The target is a glutathione S-transferase family protein from Roseibium: MLELYGASYSVFVRAVRIALEEKGTPYTLVPVDVFGTEGLPPGYLDLQPFGKIPALVHDGFTLYETAAILSYIDETFDGRSLHPNGLRERARMVQILSILQNAAYSTLVWDIYVERIAKPREGEIPDEVKIASGLGPARTVCNALEAITDSDGPFILGDQITQADCLAAPIFSLFAETEESKPVLAQTPRLSYWLNHILRHPSVLATNVTPSG

We start from this 74-residue minibinder: MSKLLRAFKKSPLFKEFKRHYKKNGGVKARKLFREKAKEYLRNNSDLNKEDFKELVRKAIRAYLRSFGDYGYVF

Here is the predicted structure of the unmutated complex.
């Protein structure tokens, strides 16, 4: 029995769902709304001590941190491998995952997407200073990823989808909704080509939900 | 943003919880904020159950966004 704790609006939860779709592995999404008025479900802090999402439970084995969960899924379940064979390519996969979690998420999603798209949908006014301060770091993130992204694709590391695509796709699908992303992506042609392809990929389409908040 | 939510964000209570987060860690701060935000918003509105839940949810979201607690919320 495989349970994924989280919410459909989370890029990290979607990354795990994309990996599970690639494996053809059945699972239950157990709702955890971090914005919920009634708080976290009883006992959730035993599964995820930071009160965040996602968390995974597989036959009594509990795991949190998106990169760890992606690795576990890739190594545990049959089906398509989600890592490259070469040692240097695997190092690049881990490098991309680290950039996405540490630098891309805070800038592309929080500084830009949330301010420009999510907040106005709820009647809030964007913080233009925060957006402006995020543009430089966002360009640095995209340039760094561009230098690593395979020139031919169609996936970020070549002709095979990996854990890196699983996390990059949700993050960039949100960033791409912003006007601020257009000049950045225009100057990163490998990322732009990758993004156009990955948004039409079956596992990404199957998990494509509008974030609720 | 509703007038009530804007007023709450400017309140001494909201400012106090920004400092409380730093002092007590994220998990405890979020739990206590939720409890006190519900109390404040209930005492300052006559909203029905559905609208009240939505307003509290927006207040929690605003709180999390104000700290850059980036690790999971989207």
């Amino acid at each position: 029995m495989l349970e994924l704790y989280g919410a459909s609006y989370s890029v990290f939860v979607r990354a795990v769902r994309i990996a599970l779709e690639e494996k053809g592995t059945p699972y239950t999404l157990v709702p955890v709304d971090v914005f919920g008025t009634e708080g976290l479900p009883p006992g959730y802090l035993d599964l995820q001590p930071f009160g965040k999402i996602p968390a995974l439970v597989h036959d009594g084995f509990t795991l949190y941190e998106t990169a760890a969960i992606l690795s576990y899924i890739d190594e545990t379940f049959d089906g398509r491998s989600l890592h490259p064979n070469g040692l240097r390519e695997r190092a690049r996969m881990v490098q991309i995952l680290s950039i996405l979690q540490n630098a891309a998420y805070s800038t592309l999603v929080w500084d830009i997407y949330v301010e420009r798209i999510a907040k106005p949908r709820e009647g809030e006014i964007p913080d233009e200073v925060k957006i402006a301060s995020g543009l430089g770091p966002a360009r640095t993130v995209c340039n760094a990823l561009e230098a690593i992204t395979d020139s031919d694709g169609p996936f970020i590391l070549g002709d095979q989808i990996t854990q890196a695509d699983c996390l990059a796709a949700p993050i960039f699908s949100l960033f791409a909704e912003t006007e601020e992303s257009k000049p950045v992506l225009a100057q990163t042609p490998r990322l732009s080509y990758w993004l156009n392809h990955i948004l039409r990929h079956p596992s990404v389409l199957a998990t494509n939900v509008t974030p609720s908040g | 943003m509703s007038k009530l939510l804007r007023a709450f964000k400017k309140s001494p209570l909201f400012k106090e919880f920004k400092r409380h987060y730093k002092k007590n860690g994220g998990v405890k701060a979020r739990k206590l904020f939720r409890e006190k935000a519900k109390e404040y918003l209930r005492n300052n509105s006559d909203l029905n159950k559905e609208d009240f839940k939505e307003l509290v949810r927006k207040a929690i979201r605003a709180y999390l966004r104000s700290f850059g607690d980036y690790g999971y919320v989207f």

The site combines target loops, including D33 to G39 and F50 to K52, with a helical surface bearing Y105, W110 and V114. Just beyond lie the charged K119, E122 and E124. The binder meets it with its third and fourth helices and its C-terminal tail. All structures here are models, and every verdict on binding is a prediction from a computed score, not a measurement. We compare each variant with the baseline, the best design so far.

We begin with S2V/Y72G, which is predicted to stabilize the complex and becomes the baseline. In the tail, Y72 rested against the target's V34; glycine instead makes a backbone hydrogen bond to S10. V2, in helix 1, only grazes the target. Glycine's flexibility may help the tail settle, though we cannot separate the two mutations.

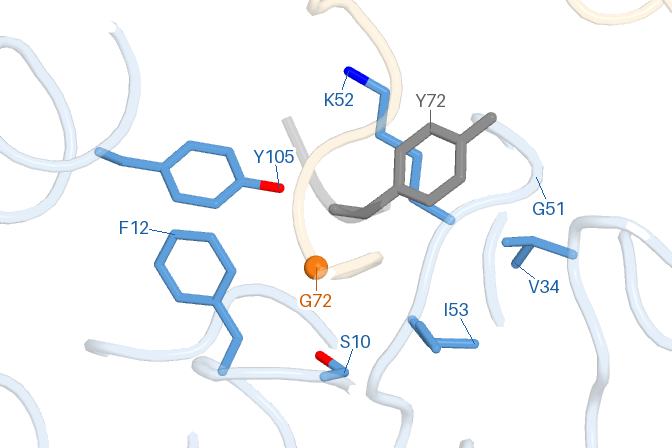
Y72G near the target's S10, V34 and Y105, with the old side chain gray, the new one orange and target residues blue. Here and below, any dashes link polar atoms that lie close in one sampled model; the description keeps to bonds found in a majority of the models.

R30Q/L64A is far inferior by the score, and the model cannot place the binder reliably. R30, in helix 3, had hydrogen-bonded to the target backbone at F50 and G51, while L64, in helix 4, lay against F35. Shortening either could remove an anchor.

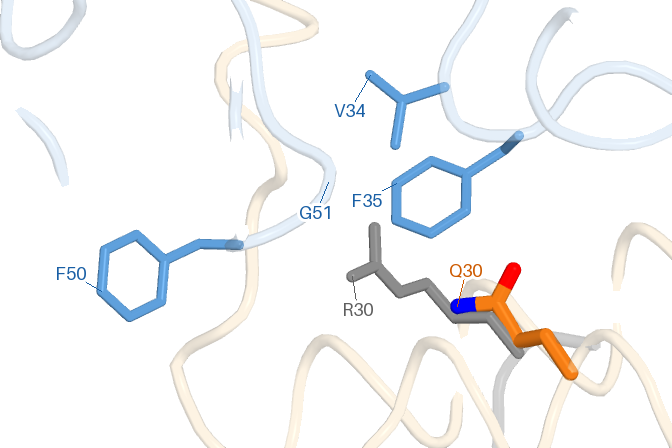
R30Q with the target's V34, F35, F50 and G51.

Next, K53H/R65Y is predicted to destabilize the complex. Both sit in helix 4. Histidine preserves the contacts with the target's T37. Tyrosine keeps W110 and V114 and reaches K119, but gives up the salt bridge to E124. A neutral ring may suit these charged surroundings poorly.

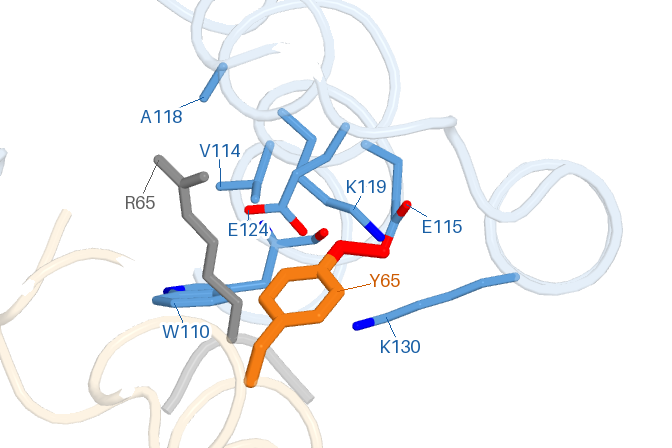
R65Y among the target's W110, V114, K119 and E124.

R65E, on its own, is superior by the score, and we keep it. Glutamate still touches the target's W110 and trades the E124 salt bridge for bridges to K119 and K130. Those lysines apparently outweigh any repulsion from nearby E115. Meanwhile, the binder's K58 gains a hydrogen bond to the backbone of E122.

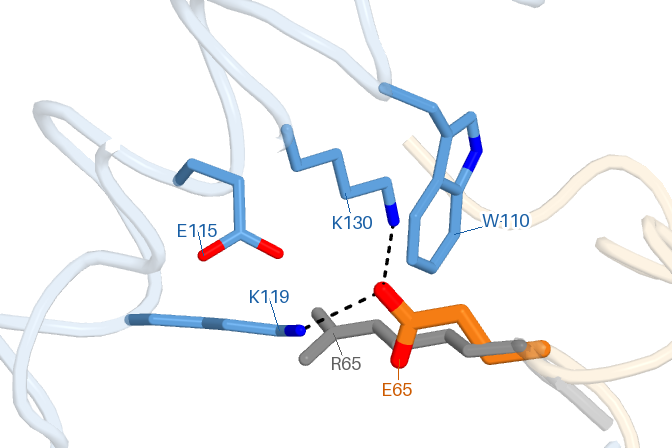
R65E with the target's W110, E115, K119 and K130, the old binder overlaid on the new pose.

With K58M, in helix 4, the prediction is a less stable complex. Methionine still lies against the target's E124 but cannot donate that hydrogen bond to E122. An uncharged side chain probably offers this acidic loop less than lysine does.

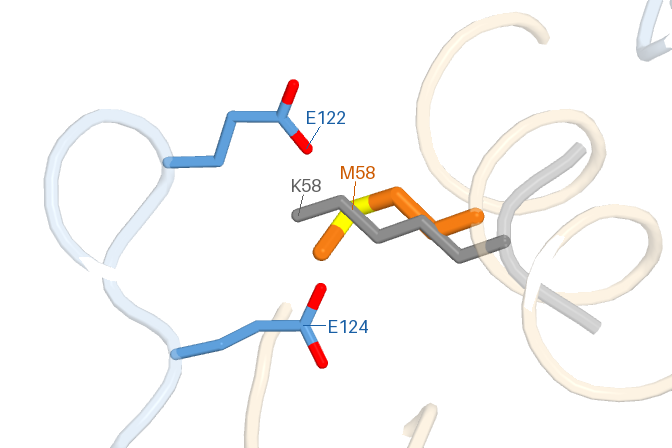
K58M beside the target's E122 and E124.

K58R/G71V also comes out inferior by the score. Arginine retains the hydrogen bond and adds a salt bridge to the target's E122. In the tail, however, valine loses glycine's backbone bond to I53, and the binder's G72 and V73 each lose a hydrogen bond. That makes valine the likelier cause, though it is not isolated.

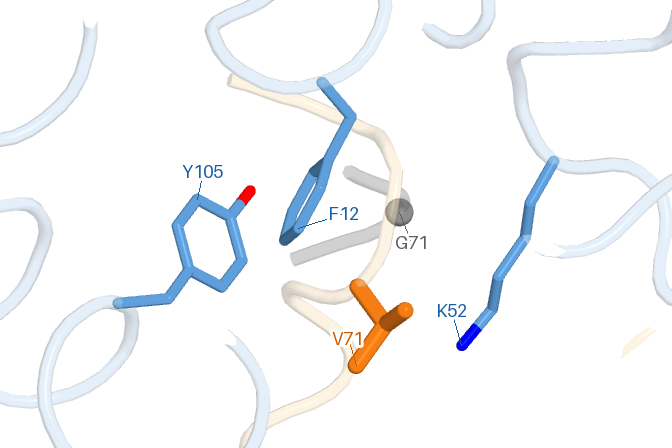
G71V near the target's F12, K52 and Y105, with the old binder superimposed on the new pose.

The model expects R61Q/G72R to destabilize the complex. In helix 4, glutamine stays against the target's F35 and W110 but forfeits salt bridges to E122 and E124. R72 spreads across F12, K52, I53, Q101 and Y105 while losing the backbone bond to Y105. Added contact need not repay lost polar interactions.

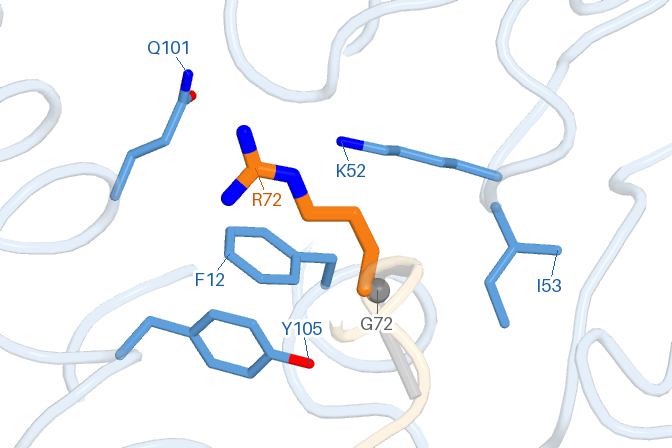
G72R among the target's F12, K52, I53, Q101 and Y105.

For R30W/K58S the score is far inferior, and no trustworthy binding arrangement emerges. R30 and K58 each donated a hydrogen bond to the target backbone, at G51 and E122 respectively. A bulky ring and a short serine are unlikely substitutes for such long, flexible donors.

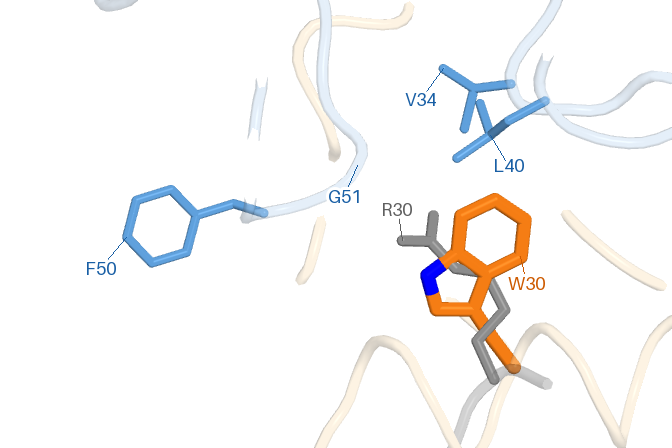
R30W with the target's V34, L40, F50 and G51.

R34H/E54K is predicted to destabilize the complex greatly. Locally, that is surprising: H34, in helix 3, adds hydrogen bonds to the target backbone at G36, T37 and G39, and K54, in helix 4, removes a like-charge encounter with E122. The tail does lose bonds to I53 and Y105, but the contacts leave the cause unclear.

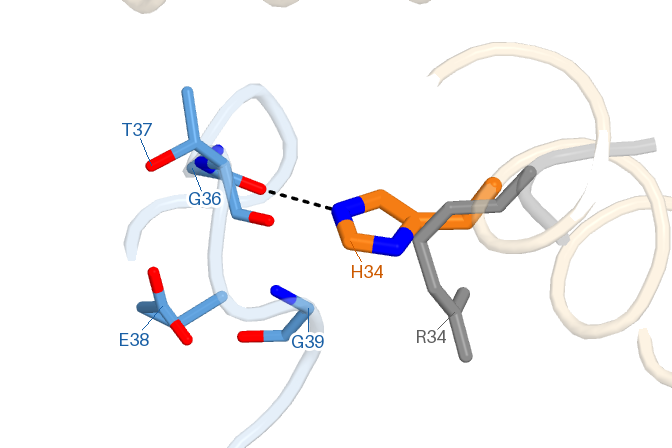
R34H along the target's G36, T37, E38 and G39.

L5D/F74H is likewise far inferior by the score. The terminal F74 nestled among the target's Y9, W110, V114 and A118, with a backbone bond to V11. The smaller, more polar histidine leaves that pocket and only brushes F12 and Y105. In helix 1, D5 brings a negative charge near E124. Both could hurt.

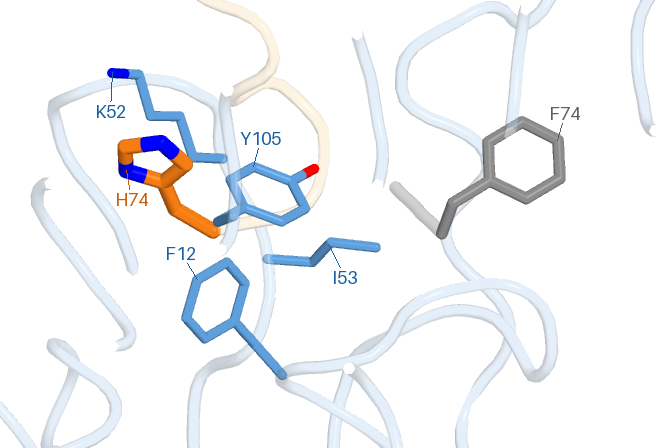
F74H near the target's F12, K52, I53 and Y105, the old binder overlaid on the new pose.

Now V2Y/F74Y: it is predicted to stabilize the complex, and both mutations enter the baseline. Y74 keeps phenylalanine's contacts and adds a hydrogen bond to the target's E122, presumably through its hydroxyl. Y2 reaches E124 and I125, where valine hardly met the target. Either or both may supply the gain.

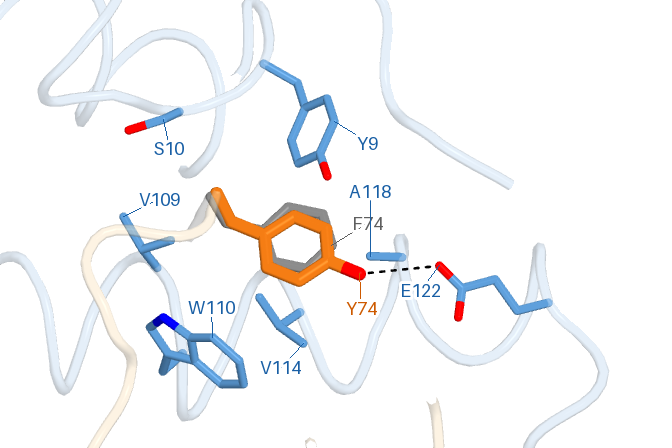
F74Y with the target's Y9, W110, V114, A118 and E122.

By the score, L5F/K58M is far inferior. F5 leans on the target's E124, and methionine touches E122 and E124, but the hydrogen bond to E122 again disappears. Across the interface, the binder's K38 loses its salt bridge to E38. Hydrophobic contact seems a poor bargain on this acidic loop.

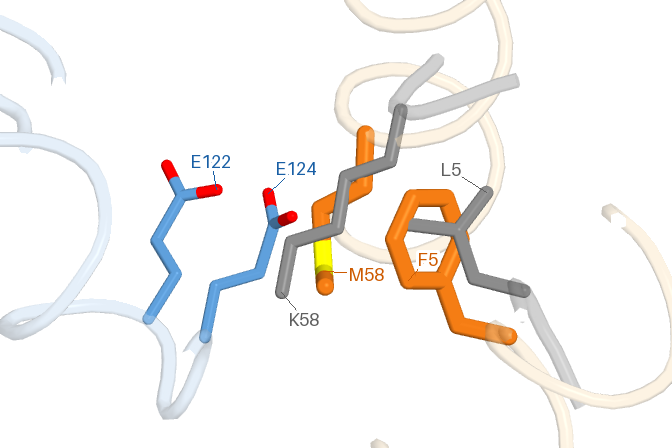
K58M and L5F beside the target's E122 and E124.

Y74L alone is predicted to destabilize the complex sharply. Leucine retains only a glancing contact with the target's Y9, losing the rest of the pocket and the bonds to V11 and E122. Hydrophobicity by itself appears insufficient here; the size and flat shape of the ring probably matter.

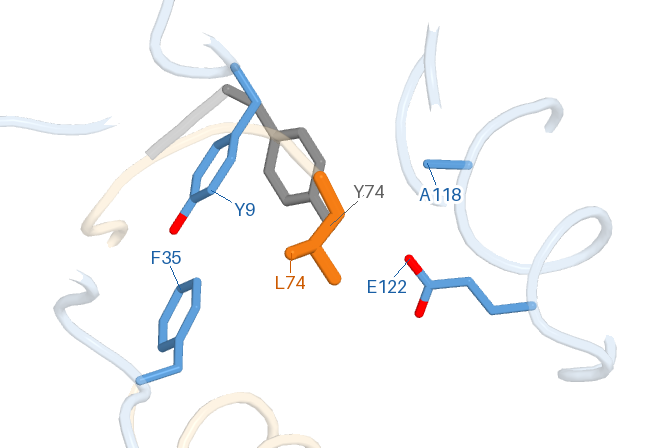
Y74L with the target's Y9, F35, A118 and E122, the old binder superimposed on the new pose.

K15D, in helix 2, proves inferior by the score. Neither residue makes lasting contact with the target, and the only loss is the binder's R30 resting against G51. The contacts do not explain this result.

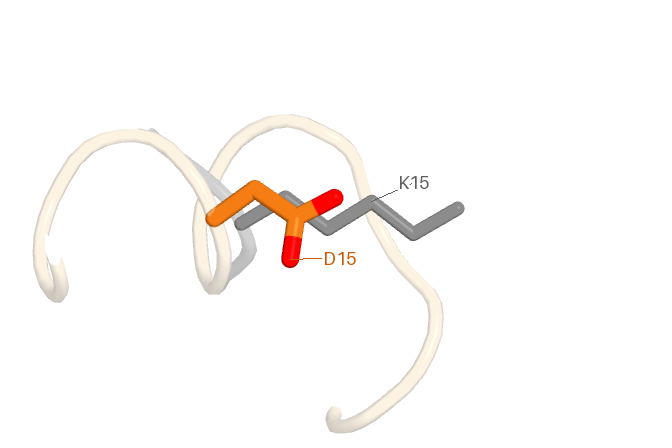
K15D, with no target residue close enough to be drawn.

With L64Y/G71L, predicted stability falls steeply. Y64 stays on the target's F35 and adds a hydrogen bond to the backbone of V34. L71 meets F12 and Y105 and swaps the backbone bond with I53 for one with K52. The binder's R30 also lets go of G51, suggesting that the extra bulk shifts the fit.

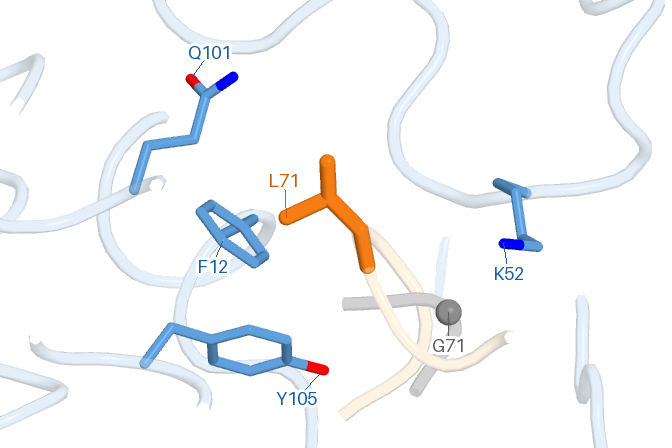
G71L near the target's F12, K52, Q101 and Y105, the old binder overlaid on the new pose.

L64Y/Y74L scores as far inferior. Y64 touches the target's F35 and W110. This time leucine makes broad contact and keeps the V11 bond, yet it misses V114, A118 and E122. Since Y74L was costly alone, we learn little about Y64.

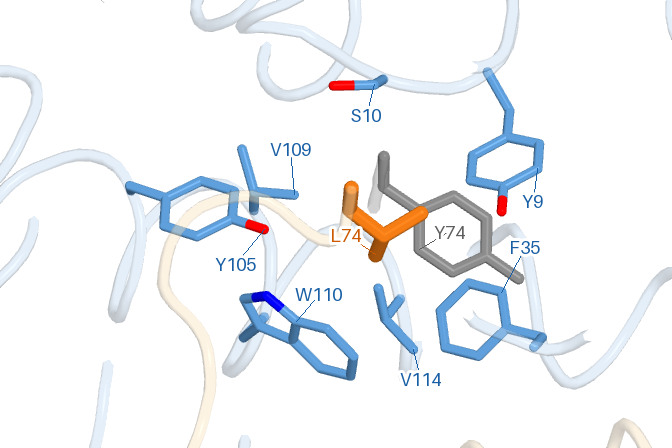
Y74L among the target's Y9, F35, Y105, V109 and W110.

Y2N/Y74L is predicted to leave the complex much less stable. N2 exchanges contact with the target's E124 and I125 for a hydrogen bond to the backbone of G123. Leucine reaches Y9, W110 and V114 but loses the V11 bond. In every model so far it misses A118 and E122, consistent with its being too short.

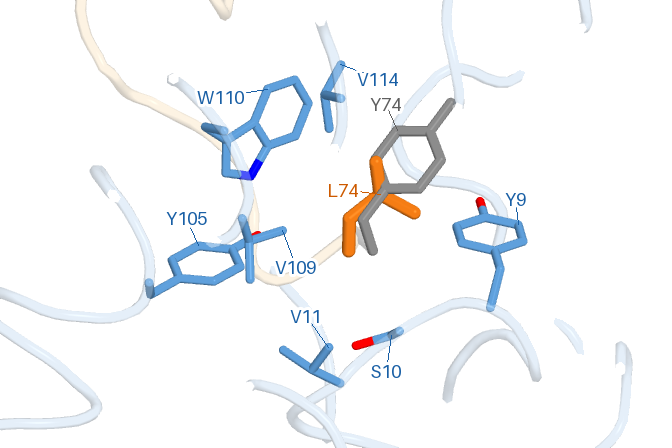
Y74L with the target's Y9, V11, W110 and V114.

V27P/G71L is far inferior by the score. Proline maintains valine's contacts with the target's L45 and F50 but may strain helix 3. L71 touches V34 and K52 and here keeps the I53 bond, while the binder's R30 again loses G51. We cannot apportion the cost between them.

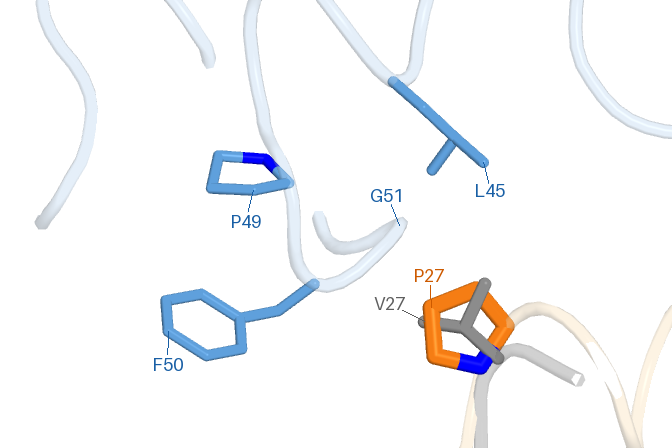
V27P beside the target's L45, P49, F50 and G51.

The best design overall is therefore the baseline reached with V2Y/F74Y. Relative to the start it carries S2Y/R65E/Y72G/F74Y, and it is far superior by the score, with a confidently modeled interface: MYKLLRAFKKSPLFKEFKRHYKKNGGVKARKLFREKAKEYLRNNSDLNKEDFKELVRKAIRAYLESFGDYGGVY

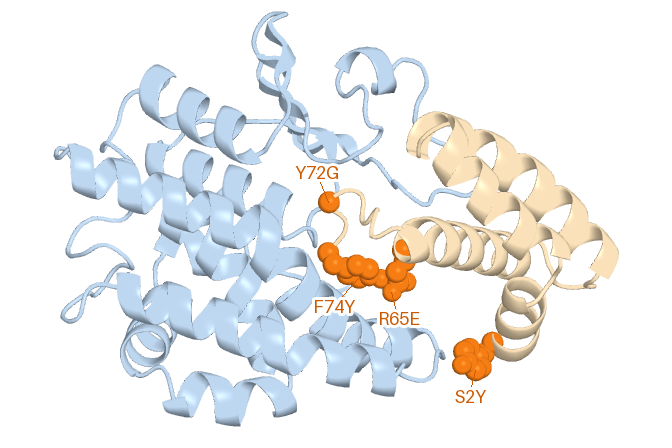
The whole final complex, with the target pale blue, the binder pale orange and side chains that differ from the start as orange spheres.

So what does this target want? The predictions favor an aromatic ring at binder position 74, filling the pocket of Y9, W110, V114 and A118, with tyrosine also reaching E122. They favor glycines at 71 and 72, where the tail binds through its backbone, although that evidence comes from paired mutations. Position 65 is best served by glutamate facing the target's K119 and K130, while the binder's K58 and R61 answer the acidic loop at E122 and E124.

The favored design also keeps R30 bonded to the target backbone at F50 and G51, V27 against L45 and F50, and the hydrophobic I60 and L64 around F35, with Y2 resting on E124 and I125. The predictions argue against leucine at 74, methionine at 58 and aspartate at 15, and, less directly, against histidine at 74, bulk at 71 or replacing R30. Above all, they caution against accepting a new local contact at the price of hydrogen bonds elsewhere.